Q: How can a small protein cover a site where aromatic and aliphatic side chains lie among charged and polar ones? The target is a TetR family transcriptional regulator, and the binder is a 64-residue helical minibinder.

Target: MSRETLLADAVEHFARHGIGDASLRSIATAIGTSHRMLIYHFGSRDGLLAEVVRTVEQQQRDLLAQLDAEDLSVEQQAEQFWRRVTEASLVYGPLFFELSAHAMQGLPHTEALKADLITVWLPPLTDLCVKAGVPPDQAPAYARLGLAAARGLLFDLLLTDDRPAVDEASALLNRLFTLPSPS

Starting binder: SFKAMLIKMVFFAAALSAAVREGLKETMQSMLKKFKKKGDKMTPEEKEEAKYLQEVYDILFKND

Structure prediction before any mutation:
């Protein structure tokens, strides 16, 4: 069985069931292979999980890349992007948040993920806030708040499945970033 | 509004992962291409939207 097929099967399994404390042997059983096959291709549980992190990111990218925009207006392209992001969140969001928790614990398979969670985004989001009219001395805080709120709303959606309530909160978040400062 | 929609796209893309960044880039490129095809047929509102979109794109992706 190819390394790529095993990775895809592992990602699908973890997206549905989580990683938890599953042993490499139990993972092998769950995806229909042997412990020896997983050792051969990945070396260890940490080796497999590090490749799962990379594969999840690629699969999210592939899901979003299936857009046909040729006949779509700018507004329709934005709507399609939103729908695809929501779909990716429902499929990979639980695994993303579990891997984020592993990163908080300092587990080695998530080392590449730590930078991608917050730090890589803060400079461009800060610049975006300044462009939106936020005073430059407040812009870093607004960027952190916006990222935390967007991520928290995705977390909320995954736990409650209350799309109307999450959409309402999302609309308030949009207004917060586009409001001028009081004077 | 267009500005609110665009800011929302960026923050929620950032909330997920680095892989969504490339999908956002491609979507914004496609939107810019759509405006460029209209050219002089754009309304004044569309011209302002295209300018804003280009500026946000540059903030996010200028150093790629």
């Amino acid at each position: 069985m190819s390394r790529e097929t095993l990775l895809a099967d592992a990602v699908e399994h973890f997206a549905r069931h989580g990683i938890g404390d599953a042993s490499l042997r139990s993972i092998a059983t769950a995806i229909g292979t042997s412990h020896r096959m997983l050792i051969y291709h990945f070396g260890s549980r940490d080796g497999l999980l590090a490749e799962v992190v990379r594969t999840v990111e690629q699969q999210q990218r592939d899901l979003l890349a299936q857009l046909d925009a040729e006949d779509l207006s700018v507004e329709q392209q934005a709507e399609q992007f939103w729908r695809r992001v929501t779909e990716a969140s429902l499929v990979y969001g639980p695994l993303f948040f579990e891997l984020s928790a592993h990163a908080m614990q300092g587990l080695p398979h998530t080392e590449a993920l730590k930078a991608d969670l917050i730090t890589v985004w803060l400079p461009p989001l800060t610049d975006l806030c300044v462009k939106a009219g936020v005073p430059p001395d407040q812009a870093p805080a607004y960027a952190r708040l916006g990222l935390a709120a967007a991520r928290g709303l995705l977390f909320d959606l995954l736990l409650t499945d209350d799309r109307p309530a999450v959409d309402e909160a999302s609309a308030l978040l949009n207004r917060l970033f586009t409001l001028p400062s009081p004077s | 509004s267009f500005k609110a929609m665009l800011i929302k796209m960026v923050f929620f893309a950032a909330a997920l992962s680095a892989a969504v960044r490339e999908g956002l880039k491609e979507t914004m490129q496609s939107m810019l291409k759509k405006f460029k095809k209209k050219g002089d047929k754009m309304t004044p509102e569309e011209k302002e939207e295209a300018k804003y979109l280009q500026e946000v794109y540059d903030i996010l992706f200028k150093n790629d």

A: It has to fit the oily surface while leaving polar groups with partners or water. Every structure here is modeled, and every effect on binding is an estimate untested by experiment.

Q: Could V10M with A13V give the binder a tighter hold? These helix 1 residues touch target L128 and F81, respectively.

A: No, a far looser hold is predicted. Both keep their partners, but nearby binder M9 and F12 each lose a contact. Extra bulk may unseat the helix.

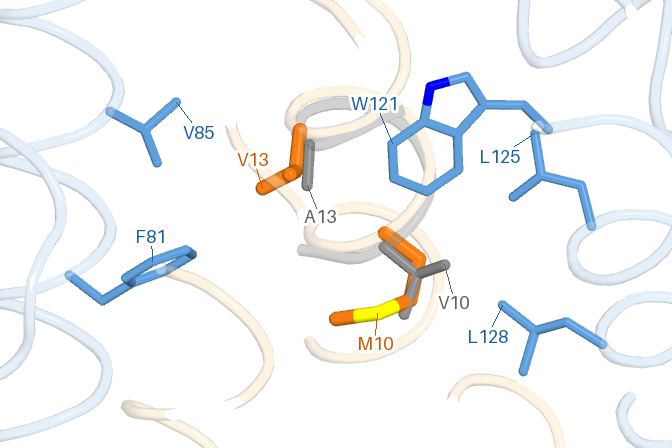
V10M and A13V near target F81 and L128, with old side chains gray, new ones orange and target residues blue. Only one of the repeated predictions is pictured each time, with dashes for its possible hydrogen bonds; the text follows the consensus of the predictions, so the two can differ.

Q: What happens to affinity with L16Y and M31Q? Binder L16, ending helix 1, meets target V85, S89 and L154; M31 in helix 2 meets target V74, Q77 and A78.

A: Predicted affinity falls sharply. Both new residues form hydrogen bonds, but binder L24 and T27 leave target F81. The polar gains probably cannot repay the disturbed packing.

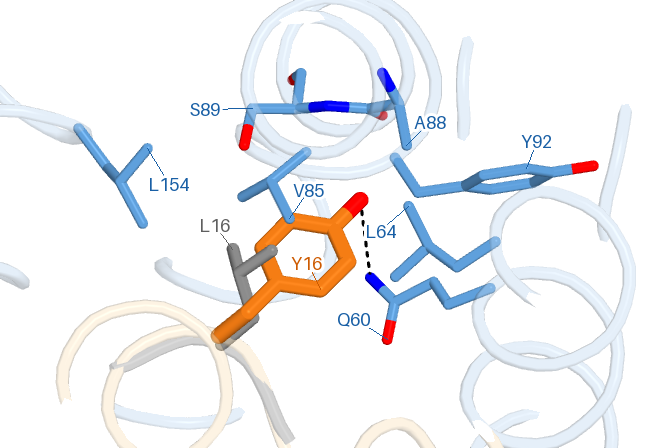
L16Y among target Q60, V85, S89 and L154.

Q: Is M9Q predicted to gain or lose affinity? This helix 1 methionine lies against target A78 and F81.

A: It is expected to lose affinity. Glutamine reaches the same residues, but its amide presumably gives up water for a nonpolar patch that offers little in return.

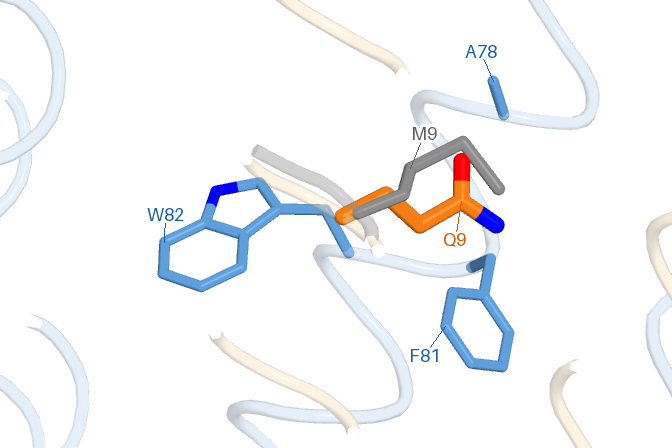
M9Q beside target A78, F81 and W82.

Q: Is the target predicted to be bound less tightly after A19T and L24I? These helix 2 residues touch target E57 and F81, respectively.

A: Yes, less tightly in the model. Both contacts persist and threonine hydrogen-bonds to the E57 backbone, while binder S17 trades target Q60 for W121. The contacts do not explain the loss.

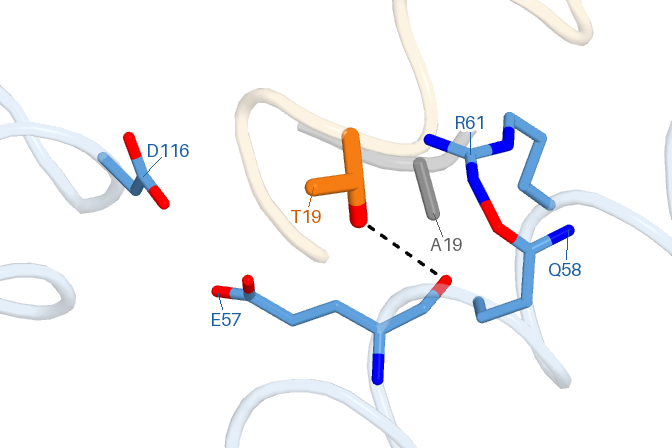
A19T near target E57, R61 and D116.

Q: Would A18G with E55L compromise the hold? Binder A18 starts helix 2 against target D116, and E55 in helix 3 forms a salt bridge with target K131.

A: Yes, a weaker hold is predicted. Glycine only grazes the target, and leucine touches K131 without pairing its charge. Either loss could matter.

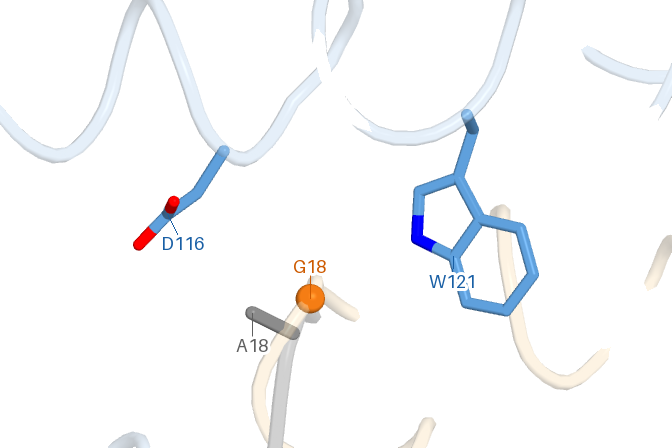
A18G beside target D116 and W121.

Q: Could A18S alone, at that same contact with target D116, tighten the hold?

A: No, the predicted hold stays similar. Serine adds a hydrogen bond to D116, perhaps worth no more than the bonds to water it replaces. The starting sequence remains the best design so far.

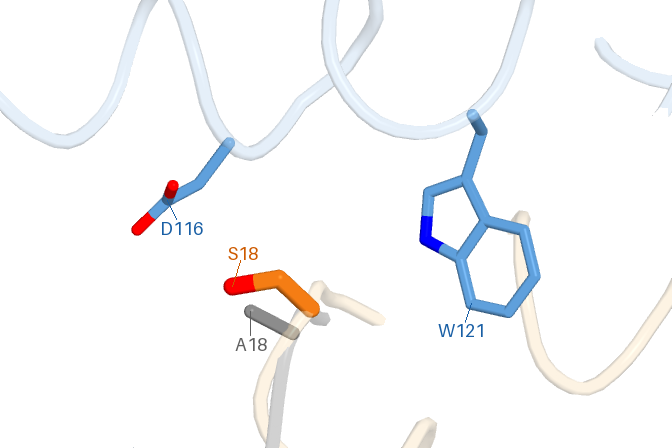
A18S beside target D116 and W121.

Q: What happens to affinity with M9F and F11A in helix 1? Binder M9 touches target A78 and F81, while F11 occupies a target pocket including L125, G146, L147 and F177.

A: Computed affinity falls steeply. The binder cannot be placed reliably, so its new contacts are unknown. Emptying the pocket is a plausible cause, as is crowding at position 9.

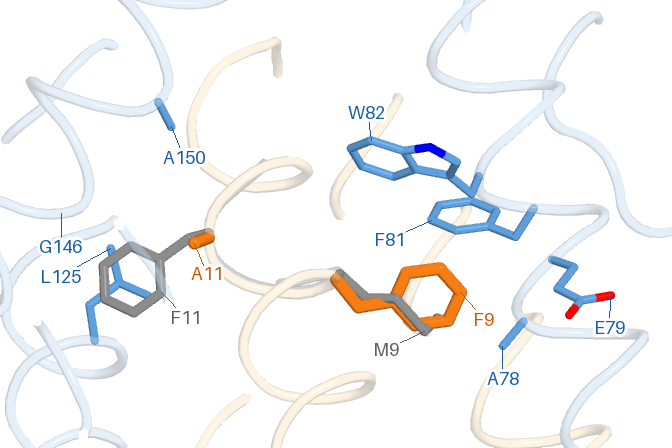
M9F and F11A with target A78, F81, L125 and G146.

Q: Is M5E with V56N likely to gain or lose affinity? M5 in helix 1 touches target A78; V56 in helix 3 touches target L128 and K131.

A: It is predicted to lose a great deal. Glutamate hardly reaches A78, and asparagine retains only L128. Both put polar groups by nonpolar surface, which is probably costly.

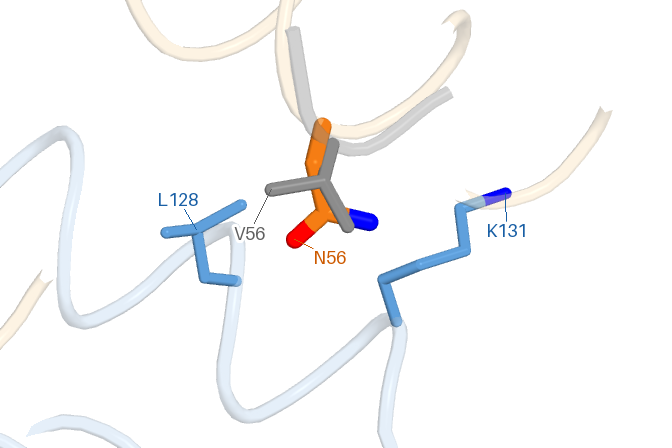
V56N beside target L128 and K131.

Q: Will predicted binding be weaker after A15D and L24A? A15 in helix 1 meets target A150 and R151, hydrogen-bonding to the latter through its backbone; binder L24 touches target F81.

A: Yes, it is predicted to be far weaker, although aspartate gains a salt bridge with R151 and alanine still reaches F81. Burying a charge or thinning the cover over F81 may outweigh that bridge.

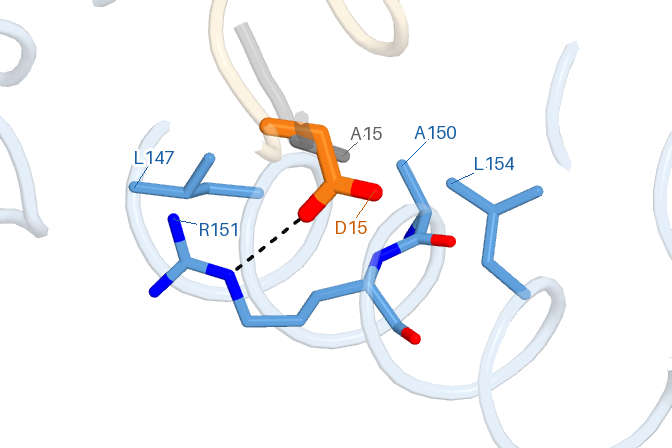
A15D among target L147, A150, R151 and L154.

Q: Would A14I with E55Y compromise the hold? A14 in helix 1 touches target W121 and makes a backbone hydrogen bond to target R151; binder E55 pairs with target K131.

A: Yes, severely, by prediction. Isoleucine adds contact with target L125 but loses the R151 bond, perhaps because its bulk displaces the backbone. Tyrosine also forfeits the salt bridge, so the blame cannot be assigned.

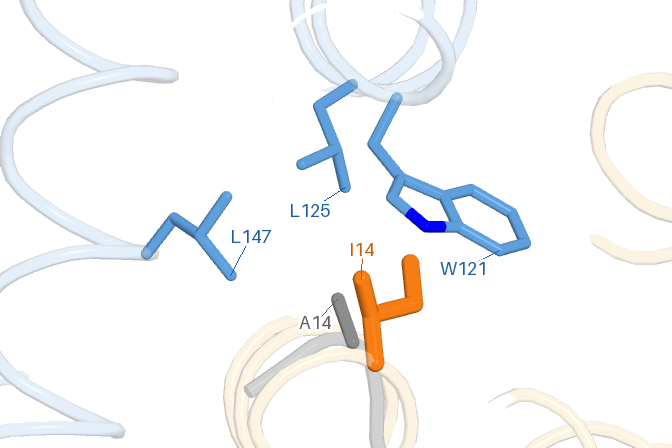
A14I near target W121, L125 and L147.

Q: Could L16M tighten the hold where the binder's leucine meets target V85, S89 and L154?

A: No, the modeled hold stays similar. Methionine loses V85 but keeps the others, suggesting that a flexible nonpolar chain is an adequate substitute.

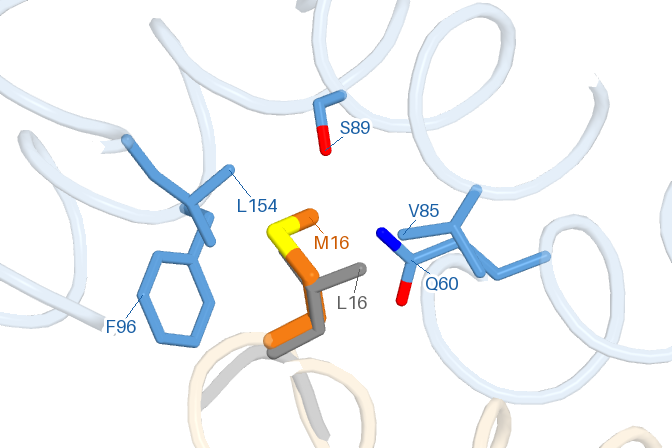
L16M among target V85, S89 and L154.

Q: What happens to affinity when A18S and V20A enter the starting binder together? These helix 2 positions touch target D116 and L64, respectively.

A: Predicted affinity rises, making this the best design so far, and both replacements carry forward. Serine stays against D116, while alanine only brushes L64. Since A18S alone is neutral, V20A seems responsible, at least alongside serine. A smaller side chain that favors helices may help helix 2 settle, though the contacts do not show why.

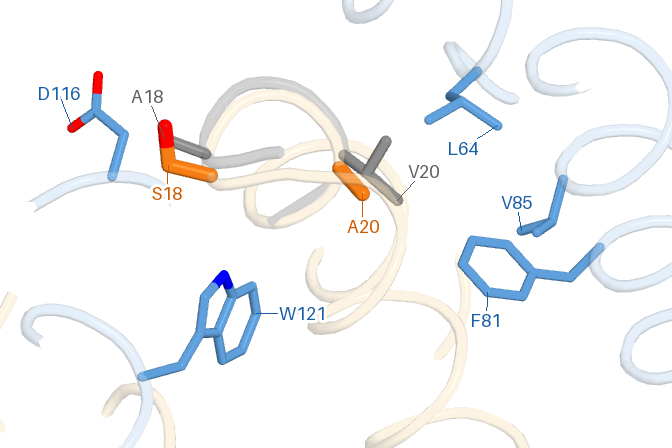
A18S and V20A with target L64, D116 and W121.

Q: Is R21Y with F35G likely to gain or lose affinity? In helix 2, arginine lies against target W121 and phenylalanine against target V74.

A: A loss is predicted. Tyrosine keeps W121, but glycine has no lasting target contact. Removing the phenylalanine ring and loosening the helix could explain this, although tyrosine may contribute.

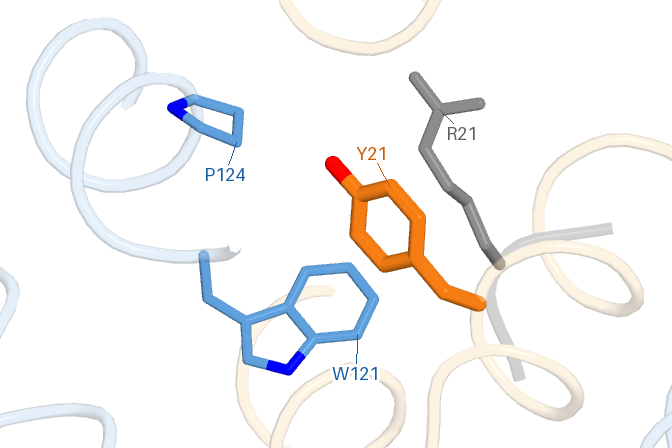
R21Y beside target W121 and P124.

Q: Is the target expected to be bound less tightly after F11W and S17H? Binder F11 fills the pocket around target L147; S17, in the loop after helix 1, hydrogen-bonds to target Q60 and touches target F96.

A: No, about equally tightly in the model. Tryptophan keeps the pocket contacts and adds target C129. Histidine loses Q60 but gains neighbors and a backbone bond to target W121. The pocket seems to accept a larger ring, though the two effects could cancel.

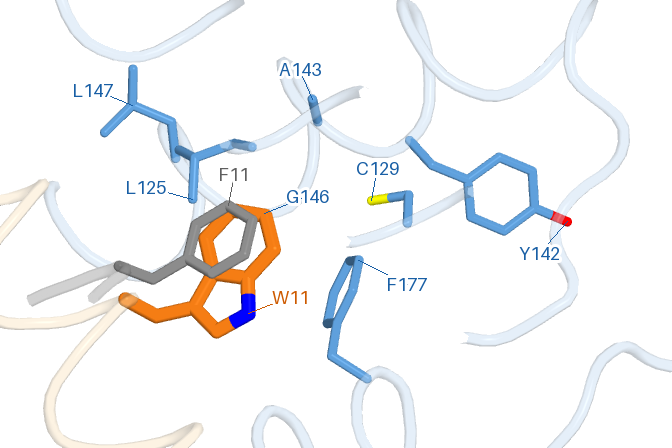
F11W among target L125, C129, L147 and F177.

Q: Would S17G compromise the hold, given that serine's contacts with target Q60 and F96?

A: Unlikely; the hold is predicted to tighten, and this becomes the best design so far. Those contacts disappear, but glycine's backbone bonds to target W121, and binder S18 bonds backbone to backbone with target D116. Glycine may let the turn adopt this shape with less strain. Similar bonds appear in the weaker A19T and L24I model, so they alone guarantee nothing.

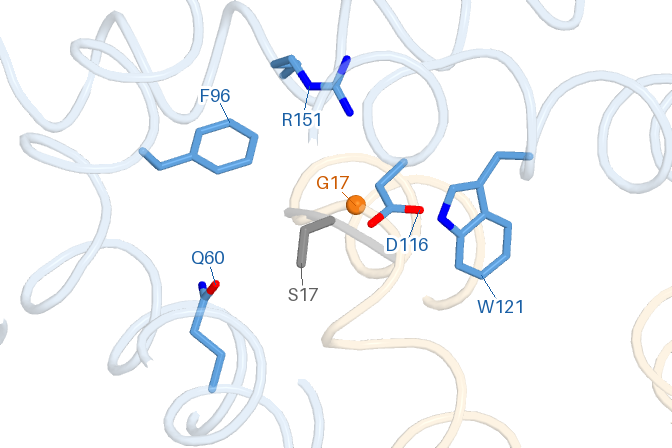
S17G near target Q60, F96, D116 and W121.

Q: Could E55D, shortening the binder side chain paired with target K131, give a tighter hold?

A: No, the computed hold stays similar. Aspartate preserves the salt bridge, so either acid apparently serves.

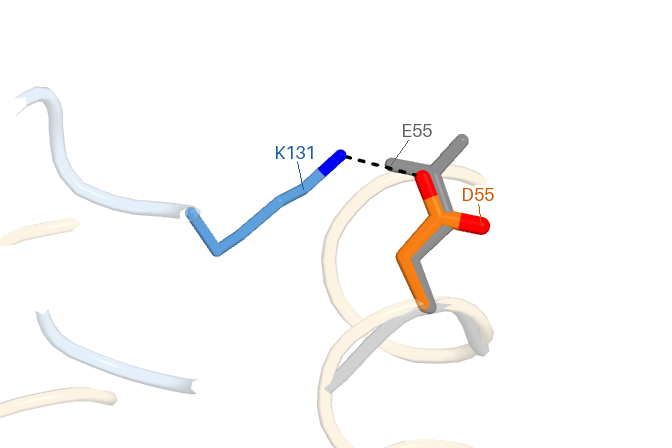
E55D beside target K131.

Q: What happens to affinity with S30K? This helix 2 serine hydrogen-bonds to target Q77.

A: Predicted affinity holds steady. Lysine rests against Q77 without that bond, and binder K34 loses its bonds to the backbone of target E70 and L72. These polar links may contribute little.

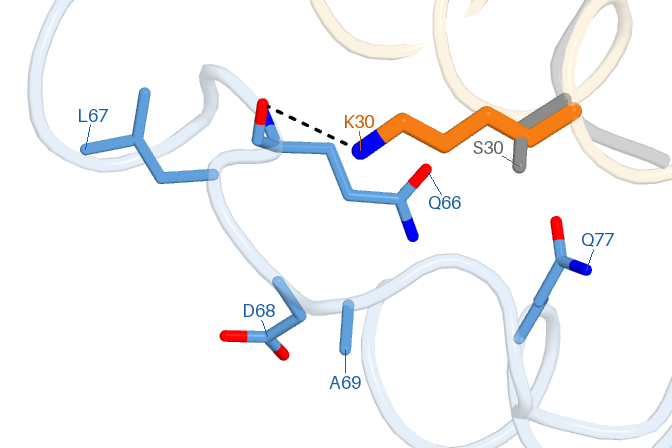
S30K near target D68, A69 and Q77.

Q: Is combining S30K and E55D, at those contacts with target Q77 and K131, likely to gain or lose affinity?

A: Likely neither; predicted affinity holds, and they are not kept. Aspartate retains its bridge, and lysine bonds to the backbone of target D68. Binder K34 exchanges its bonds to the target backbone for a salt bridge with target D71, apparently an even trade.

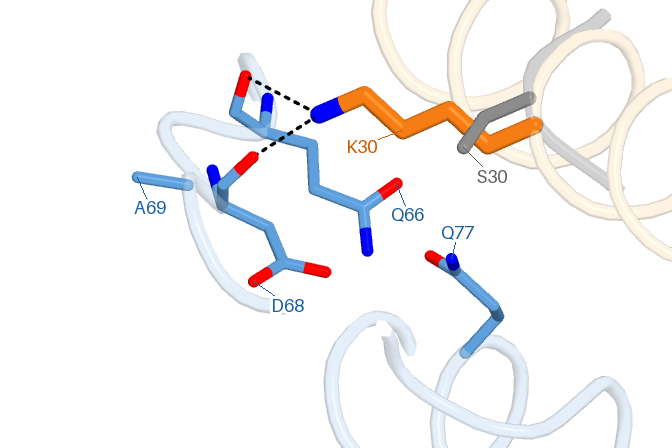
S30K near target Q66, D68 and Q77.

Q: Which variant is best overall?

A: The one carrying S17G, A18S and V20A. It is predicted to bind far better than the start, and its interface is modeled with confidence.

Final binder: SFKAMLIKMVFFAAALGSAAREGLKETMQSMLKKFKKKGDKMTPEEKEEAKYLQEVYDILFKND

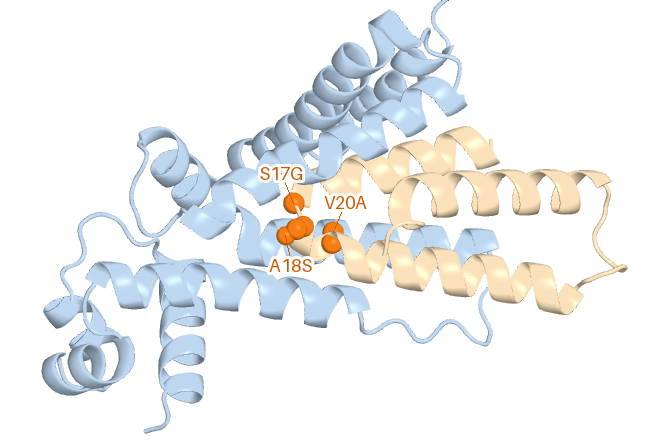
The final complex, with the target pale blue, the binder pale orange and the replacements S17G, A18S and V20A as orange spheres.

Q: What does this target want from a binder?

A: The predictions favor a largely nonpolar helix 1. That means an aromatic ring at position 11 in the pocket around target L147, F12 against target W82 and L173, methionine at 9 against target F81, and leucine or methionine at 16. Alanines at 14 and 15 leave the binder's backbone bonded to target R151.

They also favor small residues around the following turn: glycine at 17, serine at 18 and alanine at 20. Farther along, the best model keeps nonpolar binder L24, F35 and V56 against target F81, V74 and L128, respectively, with an acid at 55 facing target K131.

They disfavor glutamine at binder position 9. With less certainty, because these replacements come in pairs, they also argue against added bulk at 10, 13 and 14, charge at 5 or 15, a polar residue at 56, and removing the rings at 11 or 35. An extra hydrogen bond or salt bridge does not by itself improve predicted binding.